# Reshaping an antibody against NspV

Our target was the type II restriction enzyme NspV from Nostoc sp.: TILTIEALRTEAAIFSAAESIHPEPLLYGVTDGKAVGTYIEQKFRLYLKEHYEFVQGNSASGIDFPGLLVDVKVTSIRQPQSSCPFKSARQKIFGLGYSLLIFVYDKIDNSTNRTATLNILHTIYVSAERTADFQMTRGIRNILANEGNKDDLIAFMSDRNLPVDEIEAGNVADEILRNPPMQGFLTISNALQWRLQYGRVIERAGQEDGILTVYRNNP

We started from this antibody Fv, numbered sequentially along each chain: VH: QVQLVESGGGVVQPGRSLRLSCTASGFTFSDYAMHWVRQAPAKGLEWVAVIWYDGSNKYYADSVKGRFTFSRDNSQDTLYLQLNSLRPEDTAVYYCARHPLFSGSKYGAFDIWGQGTMVTVSS VL: AIRMTQSPSSFSASTGDRVTITCRASQDISSYVAWYQQKSGKAPKFLIYAASTLQSGVPSRFSGSGSGTDFTLTINSLQSEDFATYYCQQYYSTPYTFGQGTRVEIT

Predicted structure:
Amino acid sequence: TILTIEALRTEAAIFSAAESIHPEPLLYGVTDGKAVGTYIEQKFRLYLKEHYEFVQGNSASGIDFPGLLVDVKVTSIRQPQSSCPFKSARQKIFGLGYSLLIFVYDKIDNSTNRTATLNILHTIYVSAERTADFQMTRGIRNILANEGNKDDLIAFMSDRNLPVDEIEAGNVADEILRNPPMQGFLTISNALQWRLQYGRVIERAGQEDGILTVYRNNP
Amino acid sequence: QVQLVESGGGVVQPGRSLRLSCTASGFTFSDYAMHWVRQAPAKGLEWVAVIWYDGSNKYYADSVKGRFTFSRDNSQDTLYLQLNSLRPEDTAVYYCARHPLFSGSKYGAFDIWGQGTMVTVSS
Amino acid sequence: AIRMTQSPSSFSASTGDRVTITCRASQDISSYVAWYQQKSGKAPKFLIYAASTLQSGVPSRFSGSGSGTDFTLTINSLQSEDFATYYCQQYYSTPYTFGQGTRVEIT
């Protein structure tokens, strides 16, 4: 069966429920969030391979499901964030260029039994156009709502230290005027890579178009 | 055809070292956690160690912790078990075994085993 | 570590008999039990996982049951090729542990 985004979301919910009650002795004592994330991403991909056909991601493609333009992120409820490769400053305005499927866990180790449970509290699908930065898109949308011009947009991008030169800033401002961005819901900050923070999408899941609750453990 | 083949066993004196290998074929090796399980002559099975699919985390039985080191080379589809400071009670057939990750109920069960390699520790 | 205790340690049975092997865990391990068959000089063969689910290719005369601490393997009409030693294994937590084995002899 060819994997679709609808099927991906359905299977992610089933996977989340099963994972939340399944003991994970191989995760016992693992404190590295990247290691936990990679472990669960691998497990989810193998779970799908039993019944679905899809293009698999690799380090060259940079995302887990390149045929669907979806990347999987696995993060702790205690500090819900992850990294992704920087490709363009435009990503803060127009989105990452792909959708996110986010598993948010709370990991509980049991030292007596030497096992762990990785309780999935939320699973959230964020469509590509909602993956832009909240503050950047809010500011831009306010400028447009107040009939701001190209120079106003360039000044705003400069004031927020968007990493673009004058020529690119002008091109981006023209693009904004032709195709106003949607409100984004990530917090995206600069580092060696993009740092994506998911607190807002966790809060707003099910309340915004393009930010879907796939699974939620006990309200 | 899914296969695991162990090698490197032999007869050694106490205190010496051996390096066991396990070569995989017929499946995507880097998708699986892998284990070593041993069986002393005329005795039952004893779990020895596990290594994650990427080699990043490892767990050892208390009886071998600090003496044995588990590693893998995913470019060669090969596991290694370094057996140091060997003792007579380490005498056993050593099996490598595959840990399927994608069926939660199967998780931790050993679905594919190698033929084993014999390690004899005697003076 | 979770101790797995098998009984009996050995016994003889005739072709066609119903054979039951029990395995008791030292704590609640839900259904995270596997069963293996091992013939002399060979590696263990995977039979059952999740206490009761047969691995593909295992004859239907084999069945497993149990949850919590008490588990059974049943061979429902013993065949000559079923002569072997059988092991239960818990995979609820590390260290993974096996029962001591049950040797089934056919007379």

Every structure and binding outcome here was computed, and none was measured.

## The heavy-chain loops

The first candidate paired VH N57T with VH F102Y. VH Asn57 had only grazed the target's Val30, while VH Phe102 lay against target Leu46 and Glu50. When we examined predicted binding, the result was parity with the start, which remained the parent sequence, the design on which further changes were made. The threonine still only grazed Val30, the tyrosine brushed target Lys43, and VH Tyr107 lost its hydrogen bonds, apparently at little net cost.

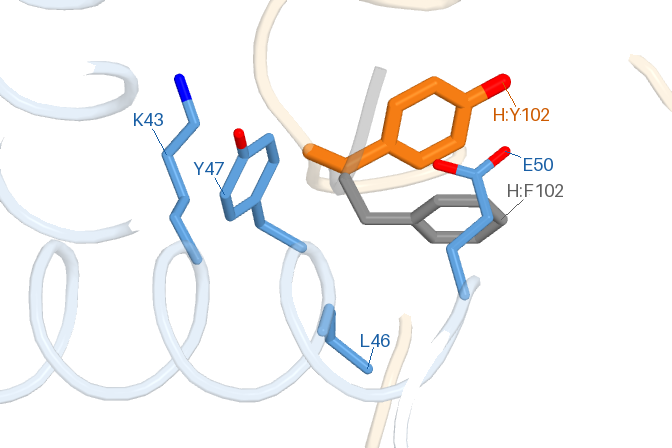
VH F102Y is shown with the old side chain gray, the new one orange, and target Lys43, Leu46, Tyr47 and Glu50 blue. Here and below, any dashes link polar atoms that lie close in one sampled model; the text counts only contacts that most of the models share.

Next came VH A33Y, F102Y and G108D. VH Ala33 had skimmed target Leu26, VH Phe102 met Leu46 and Glu50, and VH Gly108 had no lasting partner. This candidate might well bind as tightly as the parent sequence, the prediction said, so we kept the parent. VH Tyr33 reached target Leu26 and Tyr39, VH Tyr102 kept Glu50, and VH Asp108 brushed Pro25. Contacts lost by VH Tyr107 may have offset the gains.

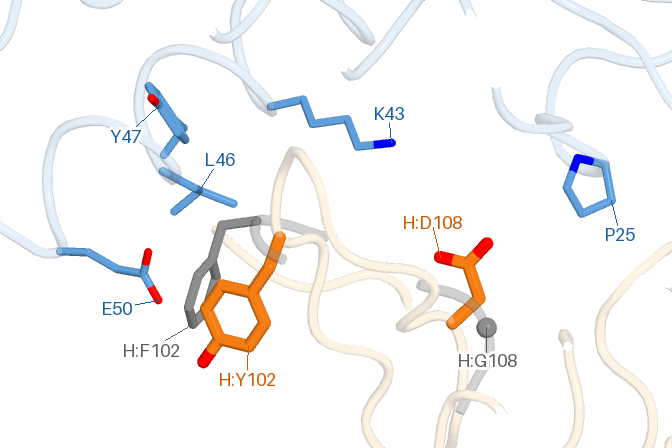
VH F102Y and G108D appear with target Pro25, Leu46 and Glu50.

Now consider VH W52F with VH F102Y, at the same Leu46 and Glu50 patch. VH Trp52 had nestled among target Leu26, Leu27, Val30, Ala35 and Tyr39, hydrogen-bonding to the Leu26 backbone. The computed outcome was a binder likely far looser than the parent sequence, and it was dropped. No reliable pose emerged to inspect. Since F102Y had been tolerated, suspicion fell on W52F: phenylalanine offers a smaller ring and no side-chain hydrogen-bond donor.

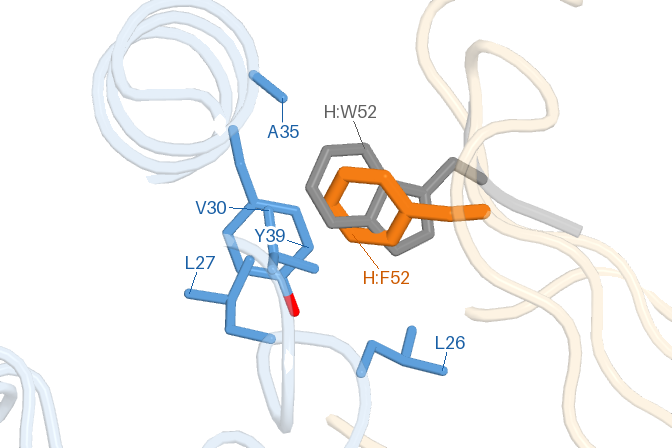
VH W52F appears with target Leu26, Leu27, Val30, Ala35 and Tyr39.

VH F102Y then appeared with VH Y59W. VH Tyr59 had leaned on target Leu26 and hydrogen-bonded to the backbone of Leu26 and Tyr28. The predicted verdict was an equivalent binder, and the parent sequence stayed. The tryptophan covered target Leu26 and Val30, perhaps replacing the lost hydrogen bonds with nonpolar contact, while VH Tyr102 moved onto target Tyr47.

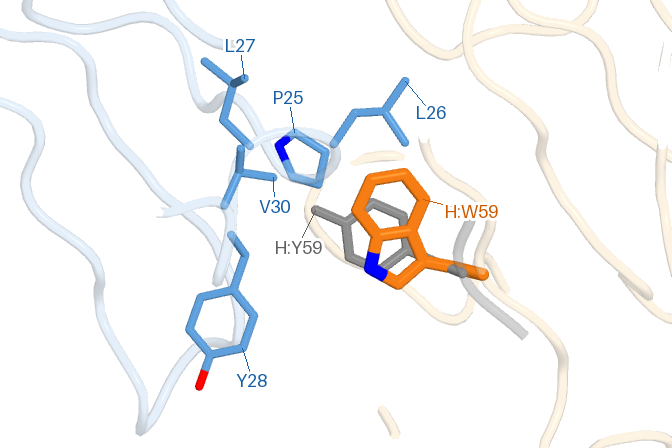
VH Y59W is drawn beside target Leu26, Tyr28 and Val30.

## VH position 107 and the surrounding loops

The next candidate combined VH F102Y and Y107F. VH Phe102 had its Leu46 and Glu50 contacts; VH Tyr107 spanned target His22, Glu24, Pro25, Leu26 and Tyr39, with hydrogen bonds to Glu24 and Tyr39. Swapped into the parent sequence, these changes boosted predicted binding, and both were carried forward. VH Tyr102 held the same partners, while VH Phe107 kept only His22. The contacts did not explain the gain.

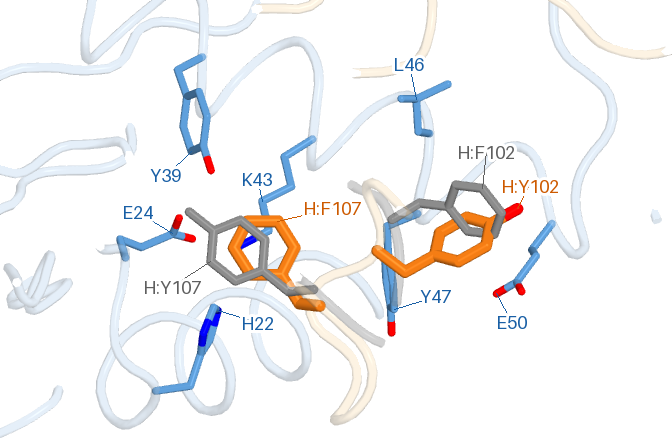
VH Y107F and F102Y appear with target His22, Glu24, Tyr39, Leu46 and Glu50.

On that new parent came VH A33Y, W52S and F107Y. VH Ala33 had grazed target Leu26, VH Trp52 filled its patch around Leu27, Ala35 and Tyr39, and VH Phe107 touched His22. Under these changes, expected affinity went down steeply, and none was kept. There was no trustworthy pose, but both replacements of VH Trp52 had now accompanied large losses, suggesting that its broad ring mattered.

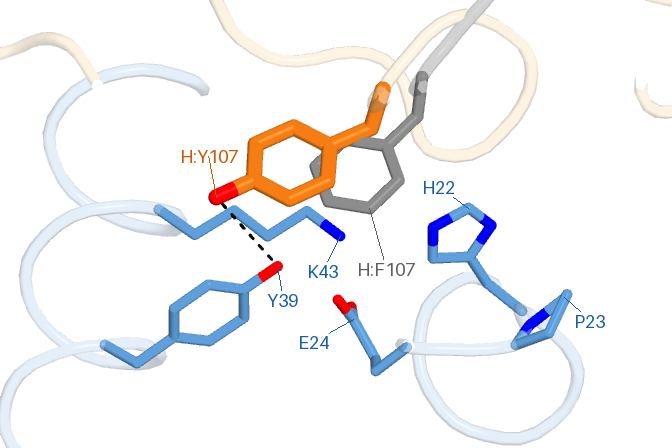
VH F107Y is drawn with target His22, Pro23, Glu24, Tyr39 and Lys43.

What about VH S103T with F107Y? VH Ser103 had lightly touched target Phe15, Lys43 and Tyr47, and VH Phe107 rested on His22. In modelled binding, the result was a slight loss relative to the parent sequence, which stayed. The threonine only brushed His22. The tyrosine met target His22 and Lys43 and hydrogen-bonded to Tyr39, but VH Tyr102 let go of Glu50, possibly contributing to the dip.

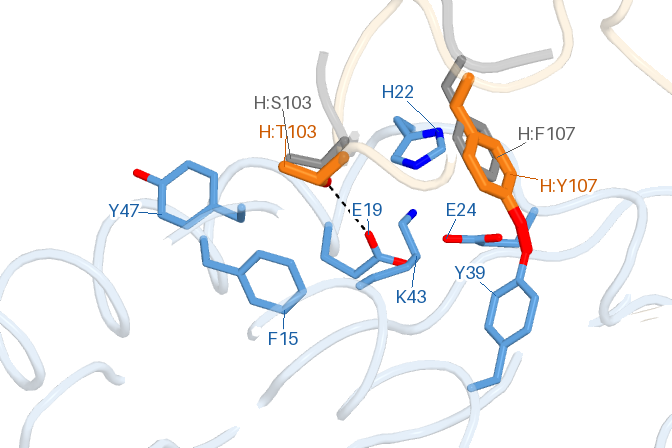
VH F107Y and S103T appear with target Phe15, His22, Tyr39, Lys43 and Tyr47.

Another candidate joined VH S56D to F107Y. VH Ser56 had made no consistent contact, and VH Phe107 sat on target His22. By prediction, this pair might well bind far less tightly than the parent sequence, and it was discarded. Without a dependable pose, we could only guess that negative charge was unwelcome in the loop carrying VH Trp52.

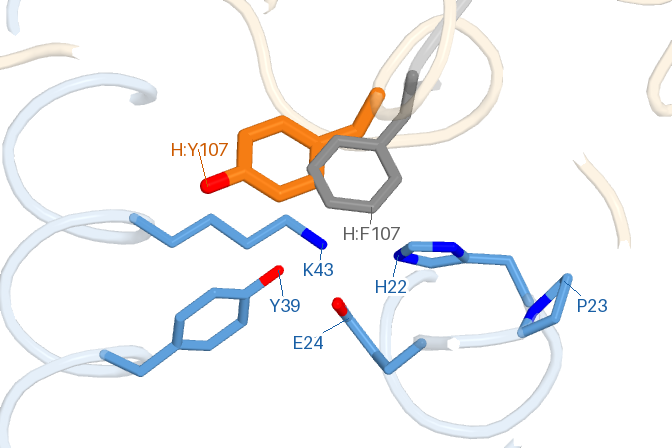
VH F107Y is shown near target His22, Glu24 and Tyr39.

Then came VH S30D, again with VH F107Y at the His22 contact. VH Ser30 had just reached target Gln42. The computed outcome was a binder likely looser than the parent sequence, so nothing was carried forward. VH Asp30 hydrogen-bonded to Gln42 through its backbone, and VH Tyr107 kept His22, leaving no evident cause for the loss.

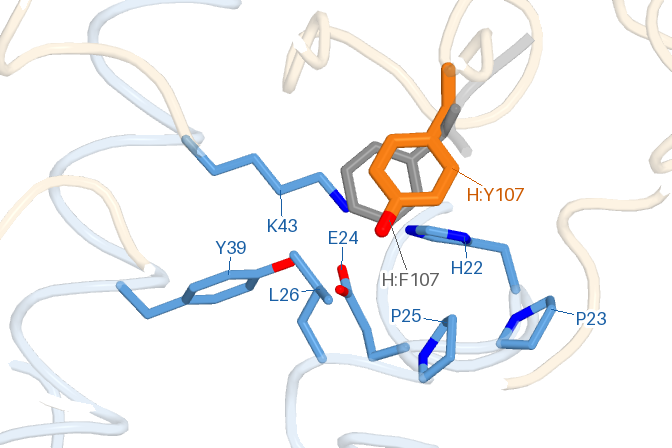
VH F107Y appears with target His22, Pro25, Leu26 and Tyr39.

## Around the target's Pro25 and Leu26

The next candidate changed both chains: VH A33F, N57I and F107Y, with VL S30R and Y96F. VH Ala33 had skimmed target Leu26, VH Phe107 met His22, and VL Tyr96 met Pro25; VH Asn57 and VL Ser30 had no stable partners. The predicted verdict was an improved binder, and it became the parent sequence.

VH Phe33 now pressed against target Leu26 and Tyr39, VH Ile57 against Val30, and VL Phe96 against Pro25 and Leu26. VL Arg30 hydrogen-bonded to the target's Ile21 backbone, and VH Tyr107 kept His22. Although VH Trp52 gave up Leu26, fuller coverage of this nonpolar patch plausibly helped. No single change could take the credit.

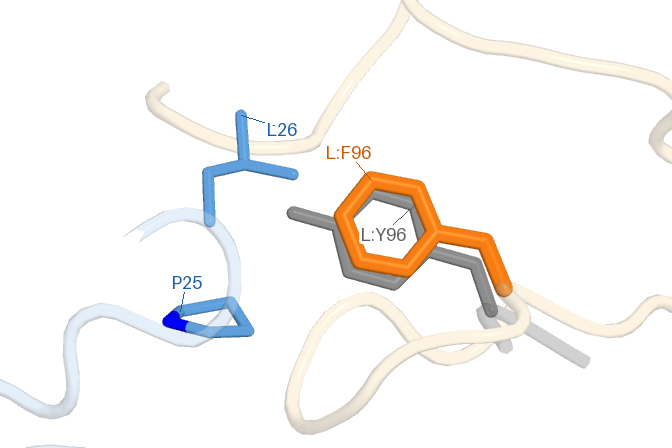
VL Y96F is drawn with target Pro25 and Leu26.

## The tip of the third VH loop

Take VH Y102R with S105W. VH Tyr102 had lain against target Leu46 and Glu50, while VH Ser105 had no steady partner. Swapped into the parent sequence, the pair impaired modelled binding and was left behind. The arginine kept only Leu46. The tryptophan spread over target Phe15, Ala18, Glu19, His22 and Tyr47, adding hydrogen bonds, but VH Asp31 lost its salt bridge to target Arg45, and VH Trp52 lost Tyr39. Accommodating the new side chains may have disturbed established contacts.

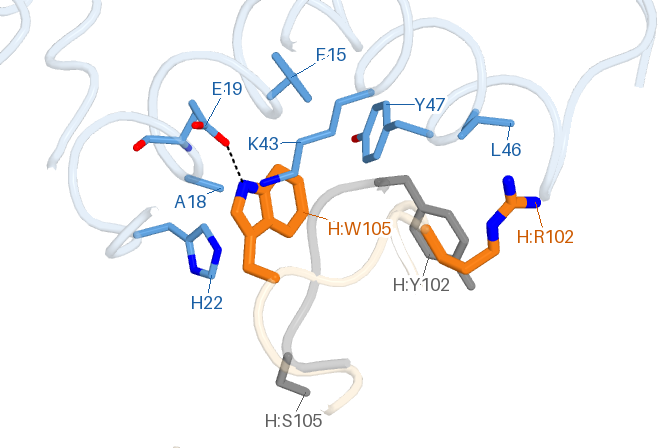
VH S105W and Y102R appear with target Phe15, Glu19, His22 and Leu46, with the old binder laid onto the new pose.

Next were VH S103M and S105P, with VL T94V. VH Ser103 had grazed target Phe15, Lys43 and Tyr47, VH Ser105 was unengaged, and VL Thr94 rested on Pro25. Under these changes, predicted affinity went up, and all three entered the parent sequence. The methionine settled among target Phe15, Ala18, Glu19 and Tyr47, the valine kept Pro25, and the proline found no lasting partner. Methionine's flexible chain probably suited that largely nonpolar surface, and proline may have steadied the loop, though their effects were not separated.

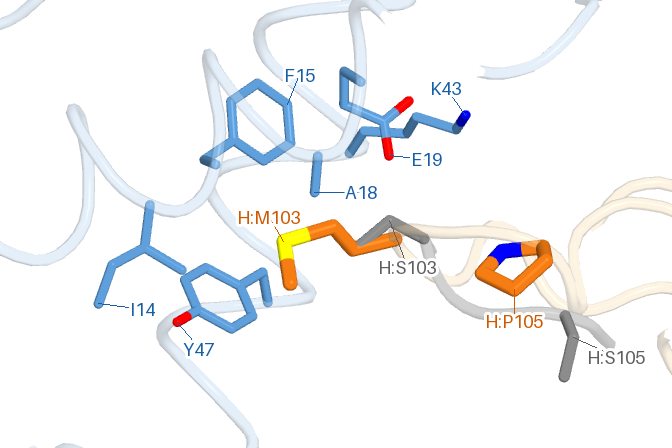
VH S103M and S105P are shown with target Phe15, Ala18, Glu19 and Tyr47.

## The third loops of VH and VL

We then saw VH K106D with VL V94T. VH Lys106 had no regular contact, and VL Val94 sat on target Pro25. In computed binding, the result was parity with the parent sequence, which we retained. The aspartate stayed unengaged, while the threonine hydrogen-bonded to target Arg114. VH Asp31 lost its salt bridges, so gains and losses may have cancelled.

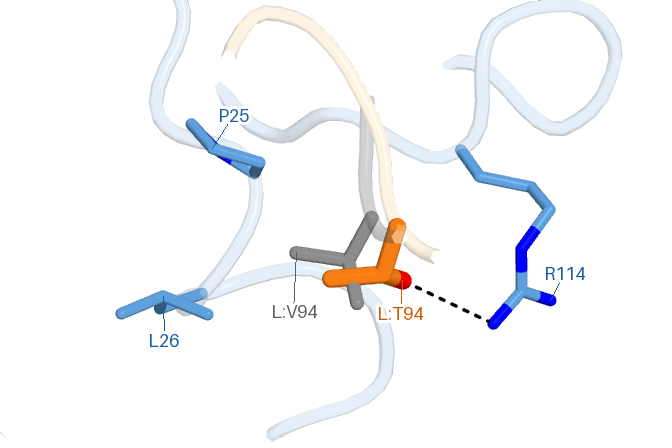
VL V94T appears with target Pro25, Leu26 and Arg114.

Another candidate carried VH H99R and P105S with VL V94T. VH His99 had leaned on target Leu26, VH Pro105 had no steady partner, and VL Val94 met Pro25. The prediction was that it might well bind less tightly than the parent sequence, and it was set aside. The arginine traded Leu26 for a salt bridge with target Glu24, while the serine and threonine made only glancing contacts. VH Met103 and Tyr107 also lost packing, which the new charge pair apparently could not repay.

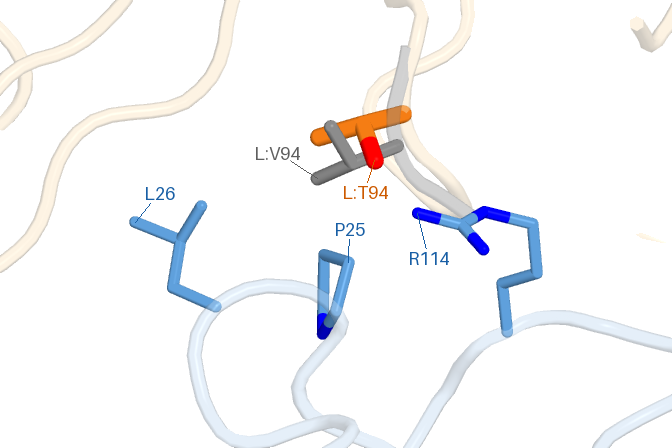
VL V94T is drawn beside target Pro25, Leu26 and Arg114.

## The interface as a whole

The best design overall carried VH A33F, N57I, F102Y, S103M and S105P, with VL S30R, T94V and Y96F. It was predicted to bind far better than the start, with moderate confidence in the modelled interface.

This was its sequence: VH: QVQLVESGGGVVQPGRSLRLSCTASGFTFSDYFMHWVRQAPAKGLEWVAVIWYDGSIKYYADSVKGRFTFSRDNSQDTLYLQLNSLRPEDTAVYYCARHPLYMGPKYGAFDIWGQGTMVTVSS VL: AIRMTQSPSSFSASTGDRVTITCRASQDIRSYVAWYQQKSGKAPKFLIYAASTLQSGVPSRFSGSGSGTDFTLTINSLQSEDFATYYCQQYYSVPFTFGQGTRVEIT

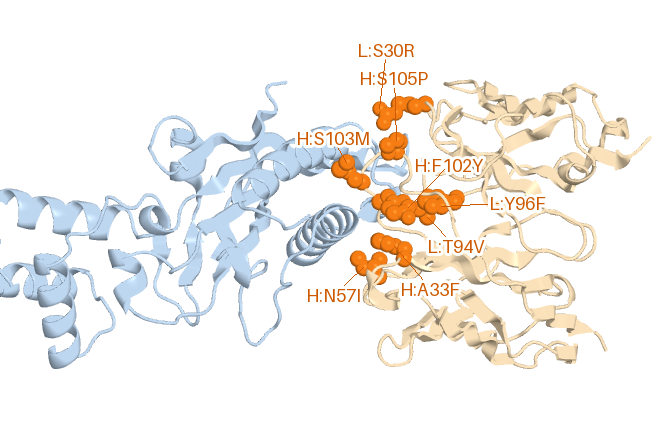
The whole final complex shows the target in pale blue, the binder in pale orange, and side chains that differ from the start as orange spheres.

So what did NspV want from a binder? The predictions favored aromatic and nonpolar side chains around target Pro25, Leu26, Val30 and Tyr39: VH Phe33, Trp52, Tyr53 and Ile57, with VL Val94 and Phe96. VH position 59 accepted tyrosine or tryptophan, and VH position 107 accepted tyrosine or phenylalanine against target His22, depending on the accompanying changes. Along the target's helices, they favored aliphatic side chains, with VH Leu101 near Leu46 and VH Met103 near Phe15 and Tyr47.

They also favored well-placed polar groups: acidic VH Asp31 facing target Arg45 and Lys49, VL Arg30 at the Ile21 backbone, and VL Gln27, Tyr92 and Ser93 hydrogen-bonding along target Asn113 to Thr115.

Although the changes always came in combination, the predictions argued against shrinking VH Trp52, placing aspartate at VH position 30 or 56, placing arginine at VH position 99, or pairing VH Arg102 with Trp105.